Antibody variants against a Pedobacter carboxypeptidase family protein

Target, a carboxypeptidase family protein from Pedobacter or possibly one domain of it: MKTLKTTIAGLTVISLTLFAFTQIKKGGIRGRITPVEGVQEIQVISGKDTLRLAAGNGNFQFNNLKAGTYKVWIKTNLPYKEYTLQEVPVIDSATTDIGQIKLLQN

Starting antibody Fv: VH: QVQLVQSGAEVKKPGSSVKVSCKASGYTFDNYLISWVRQAPGQGLEYLGYIVFPVLDPNYNDKFKGRVTITADKSTSTAYMELSSLRSEDTAVYYCARQPPRSNSGEPLVWGQGTMVTVSS VL: DVVMTQSPLSLPVTLGQPASISCRSSQSLVDDDGNTFLYWFQQRPGQSPRRLIYKVSNRDSGVPDRFSGSGSGTDFTLKISRVEAEDVGVYYCMQMTLDPDTFGQGTKLEIK

Co-folded model of the target and the binder:
Amino acid sequence: MKTLKTTIAGLTVISLTLFAFTQIKKGGIRGRITPVEGVQEIQVISGKDTLRLAAGNGNFQFNNLKAGTYKVWIKTNLPYKEYTLQEVPVIDSATTDIGQIKLLQN
Amino acid sequence: QVQLVQSGAEVKKPGSSVKVSCKASGYTFDNYLISWVRQAPGQGLEYLGYIVFPVLDPNYNDKFKGRVTITADKSTSTAYMELSSLRSEDTAVYYCARQPPRSNSGEPLVWGQGTMVTVSS
Amino acid sequence: DVVMTQSPLSLPVTLGQPASISCRSSQSLVDDDGNTFLYWFQQRPGQSPRRLIYKVSNRDSGVPDRFSGSGSGTDFTLKISRVEAEDVGVYYCMQMTLDPDTFGQGTKLEIK
């Protein structure tokens, strides 16, 4: 019975540790797009998931992103060109600021 | 009404390559995955890989060990699957499917009509 | 790769009677956010597959309510409350929680 009690205690400690770890605050991405009328939609893309945000005032923020590397796609209205930011890192408990993006015409 | 139209049937020799096209009619692929699935005669479904629109990120089933290449052309709303170093066991119907992303799973999943690829020596 | 195991592989059913198809995964299909991306497809003879159920239990538009999905973790079930002639075909479970996407072997439903 000694081995069983030790195993149960070990599993309990591991479970509490894993639970606390899985509750860690996720990250985010923010930025500003100009001109506002050029922005149709902003997406953050990682694998099979796509998180959409329709543009309102040109400022955007995505929250609750798992740590990892993302692409940011800015779907635009004519005459503005689409823009894709590759390899945007996200880490836990932080918001990655990609700064200001000025859309180009043509 | 979304339709996916695939290229026609192909007969190929072992060691060659095949490239199957999948074109959306009436809608774009933006905000969707284009997945490729095959089915050998009398057999089940087997997943090949996908490409993410609009950023054109492919992902592959490692089973095919680099023999599969998935690409797309956003301007024509067309995805492509190329399978190289063909073997007789690659004889199958190849399907494309427009899958919604997992963040929006309830959107329709639309299949192409399938493309028969026959590999014979 | 996640192995998806269906049971039975062949399912003869009398018209009007219920049918049940089991699908078991070799790993939990619950992701970090609590989502389970387990799908059910129907393939009628000579046709492309058609999705019936997404995320375990949600019916696609146009799918009759006699189809229902249930389950959690590694064990999943597709039920047809009253089998109709048009239900003949092969049924596949599929997971897309873990890469690569994987399918079950298929269950052939026949009227007997």
């Amino acid at each position: 019975m000694k081995t069983l009690k030790t195993t149960i205690a070990g599993l309990t400690v591991i479970s509490l540790t894993l639970f606390a770890f899985t509750q860690i605050k996720k990250g985010g991405i923010r930025g500003r797009i100009t001109p506002v009328e050029g922005v149709q939609e902003i997406q953050v893309i990682s694998g099979k998931d796509t998180l959409r945000l329709a543009a309102g005032n040109g400022n955007f923020q995505f929250n609750n992103l798992k740590a990892g590397t993302y692409k940011v796609w800015i779907k635009t209205n004519l005459p503005y060109k689409e823009y894709t930011l590759q390899e945007v890192p996200v880490i836990d408990s932080a918001t990655t600021d990609i700064g200001q993006i000025k859309l180009l015409q043509n | 009404q979304v339709q996916l139209v695939q290229s026609g049937a192909e007969v190929k020799k072992p060691g060659s390559s095949v490239k199957v096209s999948c074109k959306a009619s009436g809608y774009t692929f933006d905000n969707y995955l284009i997945s490729w699935v095959r089915q050998a005669p009398g057999q089940g479904l087997e997943y090949l890989g996908y490409i993410v629109f609009p950023v054109l990120d492919p992902n592959y089933n490692d089973k095919f060990k680099g023999r599969v290449t998935i690409t797309a052309d956003k301007s024509t709303s067309t995805a492509y699957m190329e399978l190289s170093s063909l073997r007789s066991e690659d004889t199958a119907v190849y399907y494309c499917a427009r899958q919604p992303p997992r963040s929006n799973s309830g959107e329709p999943l639309v299949w192409g009509q399938g493309t028969m690829v026959t590999v014979s020596s | 790769d996640v192995v998806m195991t269906q049971s039975p592989l062949s399912l003869p059913v009398t018209l009007g009677q219920p049918a049940s198809i089991s699908c078991r995964s070799s790993q939990s299909l619950v992701d970090d956010d609590g989502n389970t991306f387990l799908y059910w497809f129907q393939q009628r003879p000579g046709q492309s597959p058609r999705r019936l159920i997404y995320k375990v239990s949600n019916r696609d538009s146009g799918v009759p309510d006699r189809f229902s999905g249930s389950g959690s973790g590694t064990d999943f079930t597709l039920k047809i409350s009253r089998v109709e002639a048009e239900d003949v075909g092969v049924y596949y479970c599929m997971q897309m929680t873990l890469d690569p996407d994987t399918f079950g072997q298929g269950t052939k439903l026949e009227i007997k």

The site is a set of strands and loops rich in lysine. Target Lys48 reaches from a loop toward both antibody chains, and the following strand carries Asp49 through Arg52. Nearby, Ile45 and Trp73 offer a nonpolar patch with Lys71 and Lys75 alongside. Heavy and light chain residues are marked H: and L: and numbered sequentially along each chain; target residues have no prefix. All structures here are computed, and every gain, loss or lack of change is an estimate rather than a measurement.

The first variant combines H:G106D in CDR-H3 with L:D99Y in CDR-L3. The glycine has no steady target contact, while the aspartate forms a salt bridge with Lys48. The pair is predicted to be harmful relative to the start. The variant cannot be placed reliably on the target, and the two effects cannot be separated.

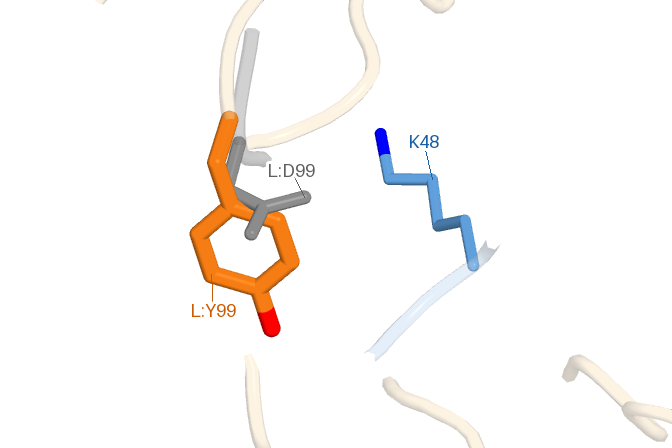
L:D99Y and target Lys48, overlaid on the earlier pose, with the old side chain gray, the new one orange and the target blue. These views use one predicted model apiece and draw its polar contacts as dashes; the description keeps to bonds found in a majority of the models.

Next, L:D99Y alone replaces that partner of Lys48. It too is predicted to be harmful, with no dependable pose. Tyrosine probably fails because it cannot supply the negative charge that complements the lysine.

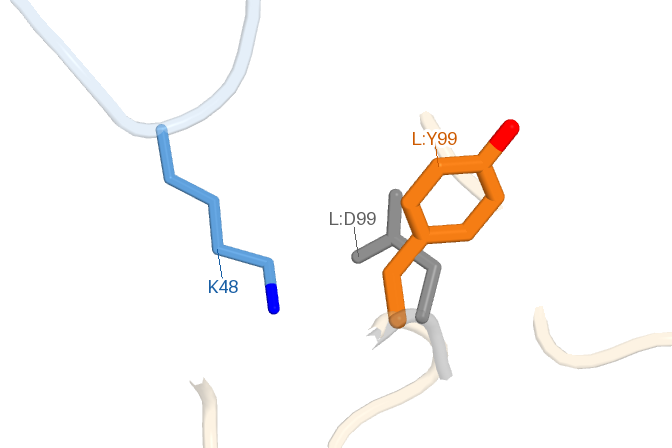
L:D99Y alone, overlaid on the earlier pose beside target Lys48.

H:R102L changes a CDR-H3 arginine that lies against Lys48 and Asp49, forming a backbone hydrogen bond with the first and a salt bridge with the second. Leucine is predicted to be harmful. Its placement is uncertain, but losing the charge pair with Asp49 is a likely cause.

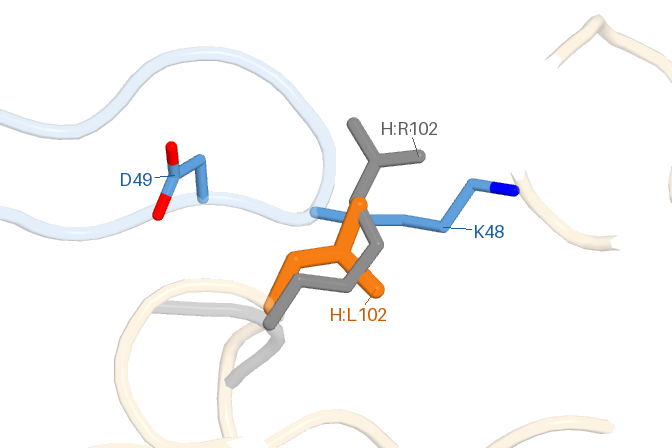
H:R102L with target Lys48 and Asp49.

H:N31Q in CDR-H1 comes with L:M96Y in CDR-L3. The asparagine hydrogen-bonds to Gln43 and touches Arg52; the methionine rests against Lys48 and hydrogen-bonds to it through its backbone. The combination is predicted to be harmful and gives no trustworthy pose. Either larger side chain might crowd the interface.

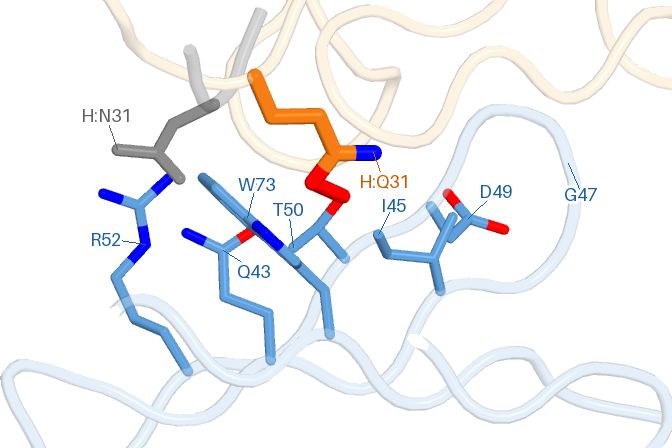
H:N31Q among target residues including Gln43, Thr50 and Arg52.

H:L33W replaces a CDR-H1 leucine that packs against Lys48. A harmful effect is predicted. The new contacts are unresolved, though tryptophan may be too bulky beside the lysine.

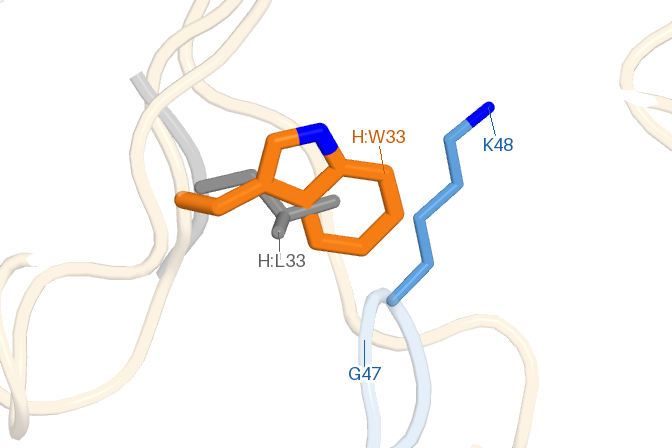
H:L33W with target Gly47 and Lys48.

L:D33E and L:L98M alter a CDR-L1 aspartate that pairs with Lys26 and Lys66, and a CDR-L3 leucine that grazes Lys48. Together they are predicted to be harmless but bring no gain, so the start remains the best design so far. L:Glu33 keeps the bridge to Lys26, L:Asp32 picks up Lys66, and L:Met98 only brushes Lys48. Neighboring acids can apparently share this job.

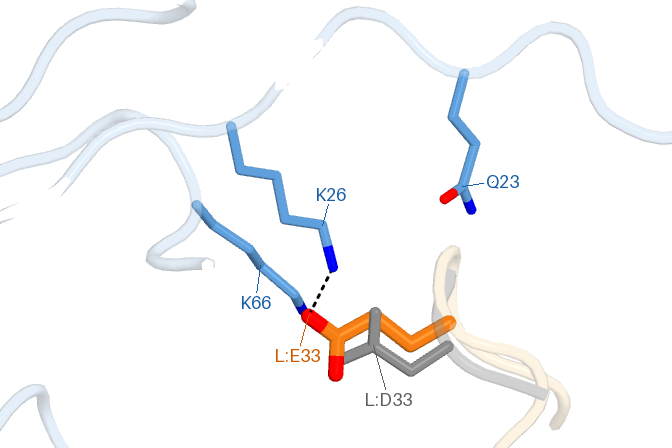
L:D33E with target Gln23, Lys26 and Lys66.

H:R102I removes the arginine that engages Lys48 and Asp49, while L:N35D changes a CDR-L1 residue with no lasting target contact. This variant is predicted to be harmful and has no reliable pose. As with leucine, the missing Asp49 salt bridge could explain it, although the light chain replacement may contribute.

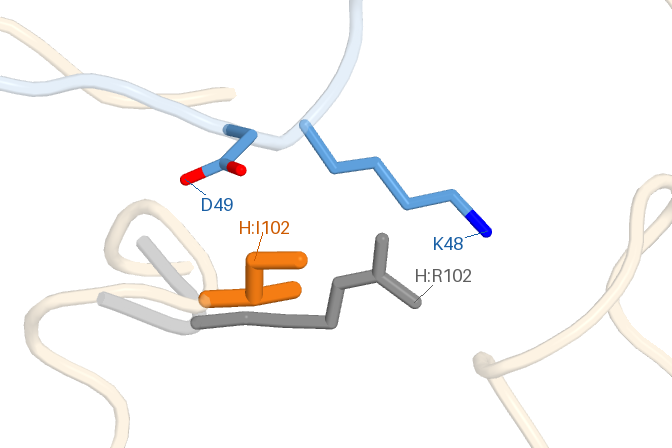
H:R102I with target Lys48 and Asp49.

H:N104Y replaces a CDR-H3 asparagine that only just reaches Arg52. It is predicted to be very helpful, and the variant becomes the best design so far. The tyrosine lies against Leu51 and Arg52 and hydrogen-bonds to the Arg52 backbone, while H:Glu107 gains a salt bridge to Arg52. A broad ring covering this strand plausibly outweighs the contacts lost elsewhere, including the bond from H:Asn31 to Gln43.

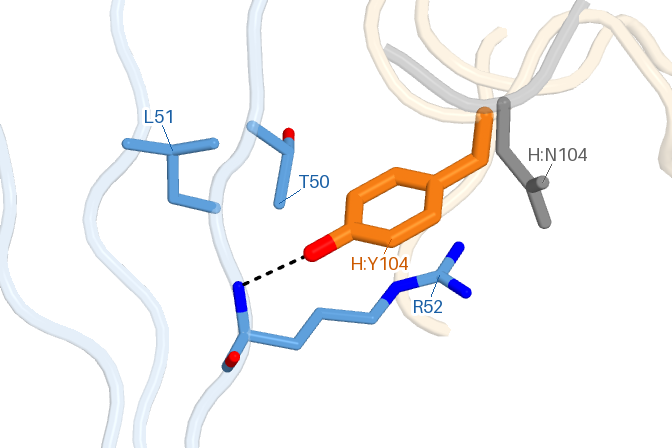
H:N104Y with target Thr50, Leu51 and Arg52.

On that background, H:Y50F removes the hydroxyl from a CDR-H2 tyrosine resting on Gly47 and Lys48. The replacement is predicted to be harmful. Phenylalanine touches the same residues, so local contacts do not explain the result. The cost may be indirect, since H:Asp57 loses its salt bridge to Lys71.

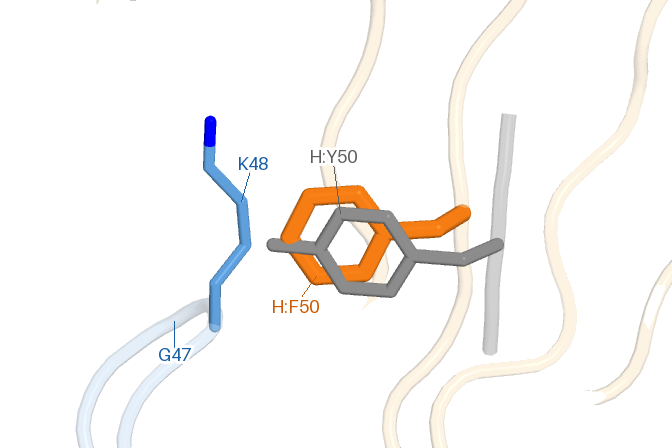
H:Y50F with target Gly47 and Lys48.

H:N31T changes the asparagine that now touches Gln43 and hydrogen-bonds through its backbone to Arg52. Threonine is predicted to be harmless, with no real gain, and is not kept. It hydrogen-bonds to Gln43 and packs against Ile45 and Thr50, suggesting that another small, neutral polar residue serves about equally well.

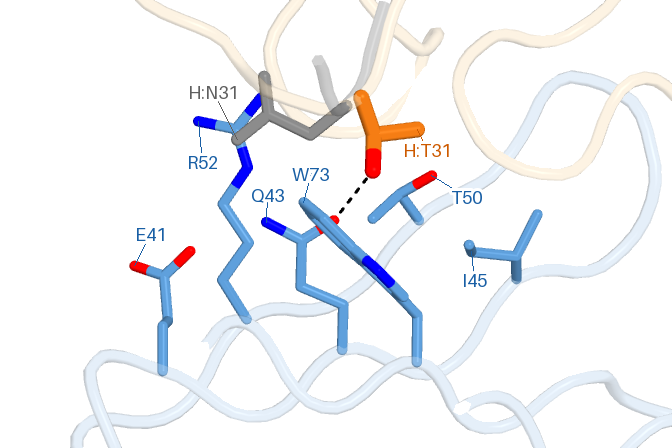
H:N31T among target residues including Gln43, Ile45 and Thr50.

H:Y104G strips away the side chain lying along Leu51 and Arg52. This is predicted to be harmful. Glycine makes no steady contact and the bridge from H:Glu107 to Arg52 disappears, which supports a role for the ring in organizing this part of the interface.

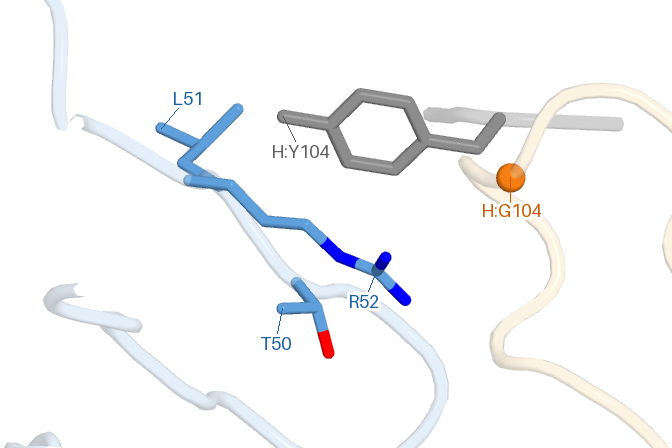
H:Y104G with target Thr50, Leu51 and Arg52.

H:L33I reshapes the leucine beside Lys48, and H:P58T replaces a CDR-H2 proline with no steady target contact. The pair is predicted to be helpful, and both join H:N104Y in the best design so far. Isoleucine still touches Lys48 and threonine gains no contact, but H:Phe29 now settles against Trp73 and Glu82. A shift in how the loops sit may be responsible; neither replacement can be credited alone.

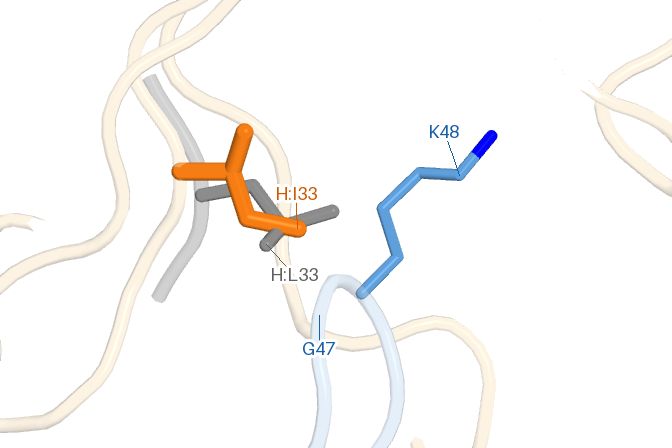
H:L33I with target Gly47 and Lys48.

H:D30H replaces a CDR-H1 aspartate that pairs with Lys75 and hydrogen-bonds to Gln43, close to the like-charged Glu41. Histidine is predicted to be harmful. It hydrogen-bonds to Glu41 and touches Arg52, but the Lys75 bridge is gone, H:Phe29 leaves Trp73 and Glu82, and framework H:Lys74 loses its bridge to Glu82. These losses probably exceed any relief from repulsion.

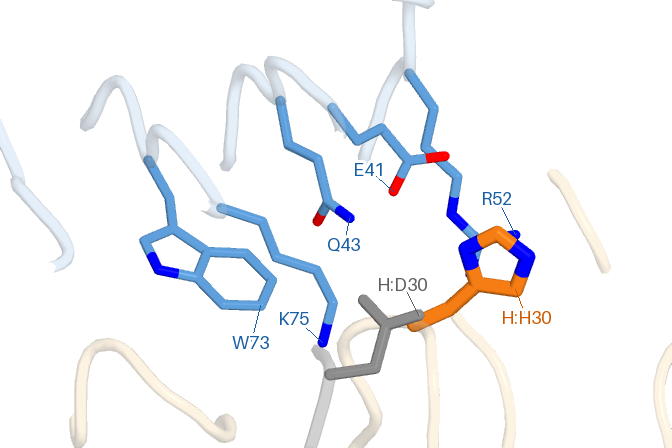
H:D30H among target residues including Glu41, Arg52 and Lys75.

H:V55M changes a CDR-H2 valine packed against Ile45 and Lys71, while L:D33E again lengthens the partner of Lys26 and Lys66. The predicted effect is very harmful. Methionine contacts Lys71, Thr84 and Gln86 but not Ile45, glutamate holds only Lys26, and H:Phe29 loses its packing. Because L:D33E was tolerated in another pairing, the long methionine is the likelier cause, though it is not tested alone.

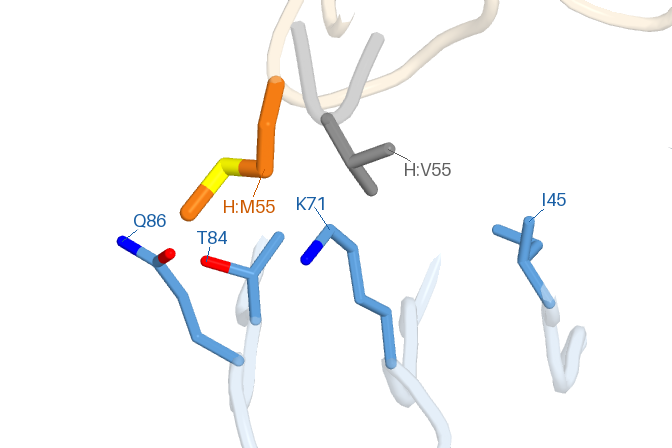
H:V55M with target Ile45, Lys71, Thr84 and Gln86.

H:N31D puts a charge where asparagine now touches Ile45 and Thr50 and hydrogen-bonds to the latter. It is predicted to be harmful. Aspartate gains a salt bridge to Arg52 and a hydrogen bond to Gln43, yet sits near Glu41, and H:Phe29 again comes off Trp73 and Glu82. Repulsion and lost packing may outweigh the new bonds.

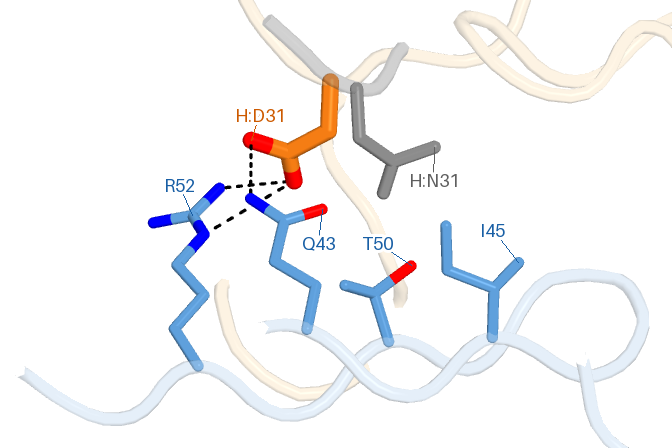
H:N31D with target Gln43, Ile45, Thr50 and Arg52.

H:Y50R exchanges the tyrosine against Lys48 for arginine. This is predicted to be very harmful, and no reliable pose emerges. A positive charge would probably repel the lysine, and the phenylalanine variant already suggests that the position tolerates little change.

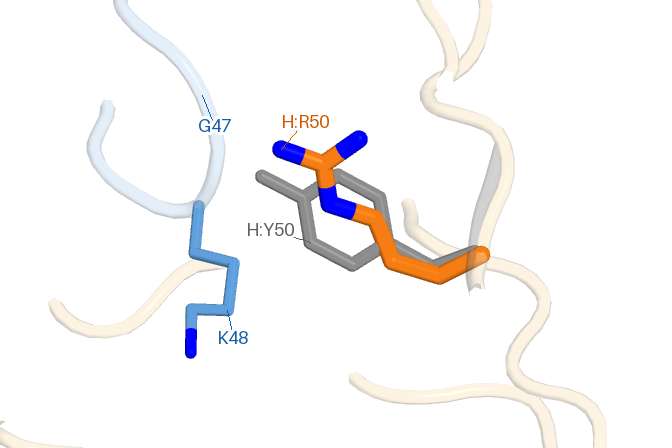
H:Y50R overlaid on the earlier pose, with target Gly47 and Lys48.

H:P101D replaces a CDR-H3 proline that rests on Thr50. Aspartate is predicted to be very harmful here. It packs against Asp49 and Thr50, hydrogen-bonds to the Thr50 backbone and pairs with Arg52, so its own contacts hardly explain the drop. Losing proline's rigidity may matter, as may the packing lost by H:Phe29 and H:Asn31.

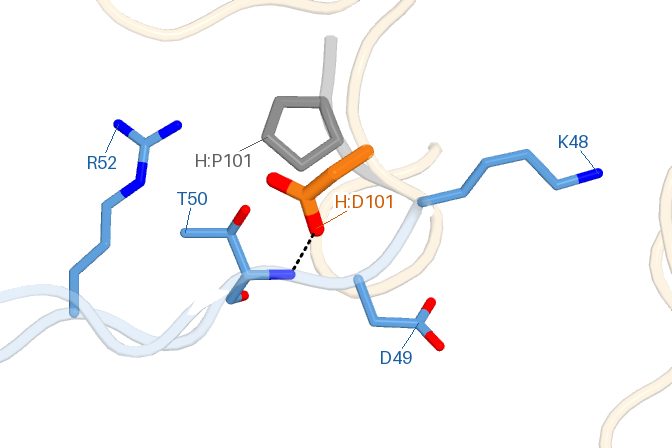
H:P101D with target Lys48, Asp49, Thr50 and Arg52.

The best design overall carries H:L33I, H:P58T and H:N104Y. Together they are predicted to be very helpful relative to the start, with moderate confidence in the modelled interface.

Final sequence: VH: QVQLVQSGAEVKKPGSSVKVSCKASGYTFDNYIISWVRQAPGQGLEYLGYIVFPVLDTNYNDKFKGRVTITADKSTSTAYMELSSLRSEDTAVYYCARQPPRSYSGEPLVWGQGTMVTVSS VL: DVVMTQSPLSLPVTLGQPASISCRSSQSLVDDDGNTFLYWFQQRPGQSPRRLIYKVSNRDSGVPDRFSGSGSGTDFTLKISRVEAEDVGVYYCMQMTLDPDTFGQGTKLEIK

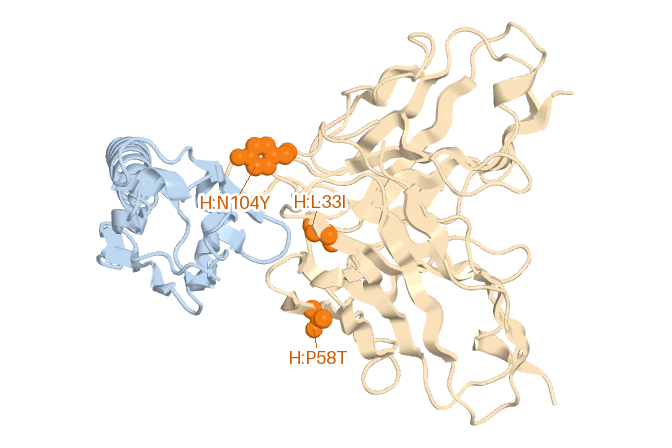
The final complex, with the target pale blue, the binder pale orange and side chains that differ from the start as orange spheres.

The predictions favor a binder that meets this target's lysines with acids: L:Asp99 and L:Asp101 at Lys48, L:Asp33 at Lys26 and Lys66, H:Asp57 at Lys71 and H:Asp30 at Lys75. Around Lys48 they favor uncharged packing from H:Ile33, H:Tyr50 and L:Met96. Along the adjoining strand, they favor H:Pro101 on Thr50, positive H:Arg102 opposite Asp49, and especially aromatic H:Tyr104 against Arg52, supported by H:Glu107. The nonpolar patch is covered by H:Phe29, H:Pro54 and compact H:Val55, with a small neutral residue such as H:Asn31 or H:Thr31 alongside. They disfavor extra bulk or added positive charge beside Lys48, removal of the charged partners of Lys48, Asp49 and Lys75, and new salt bridges that come at the expense of existing packing.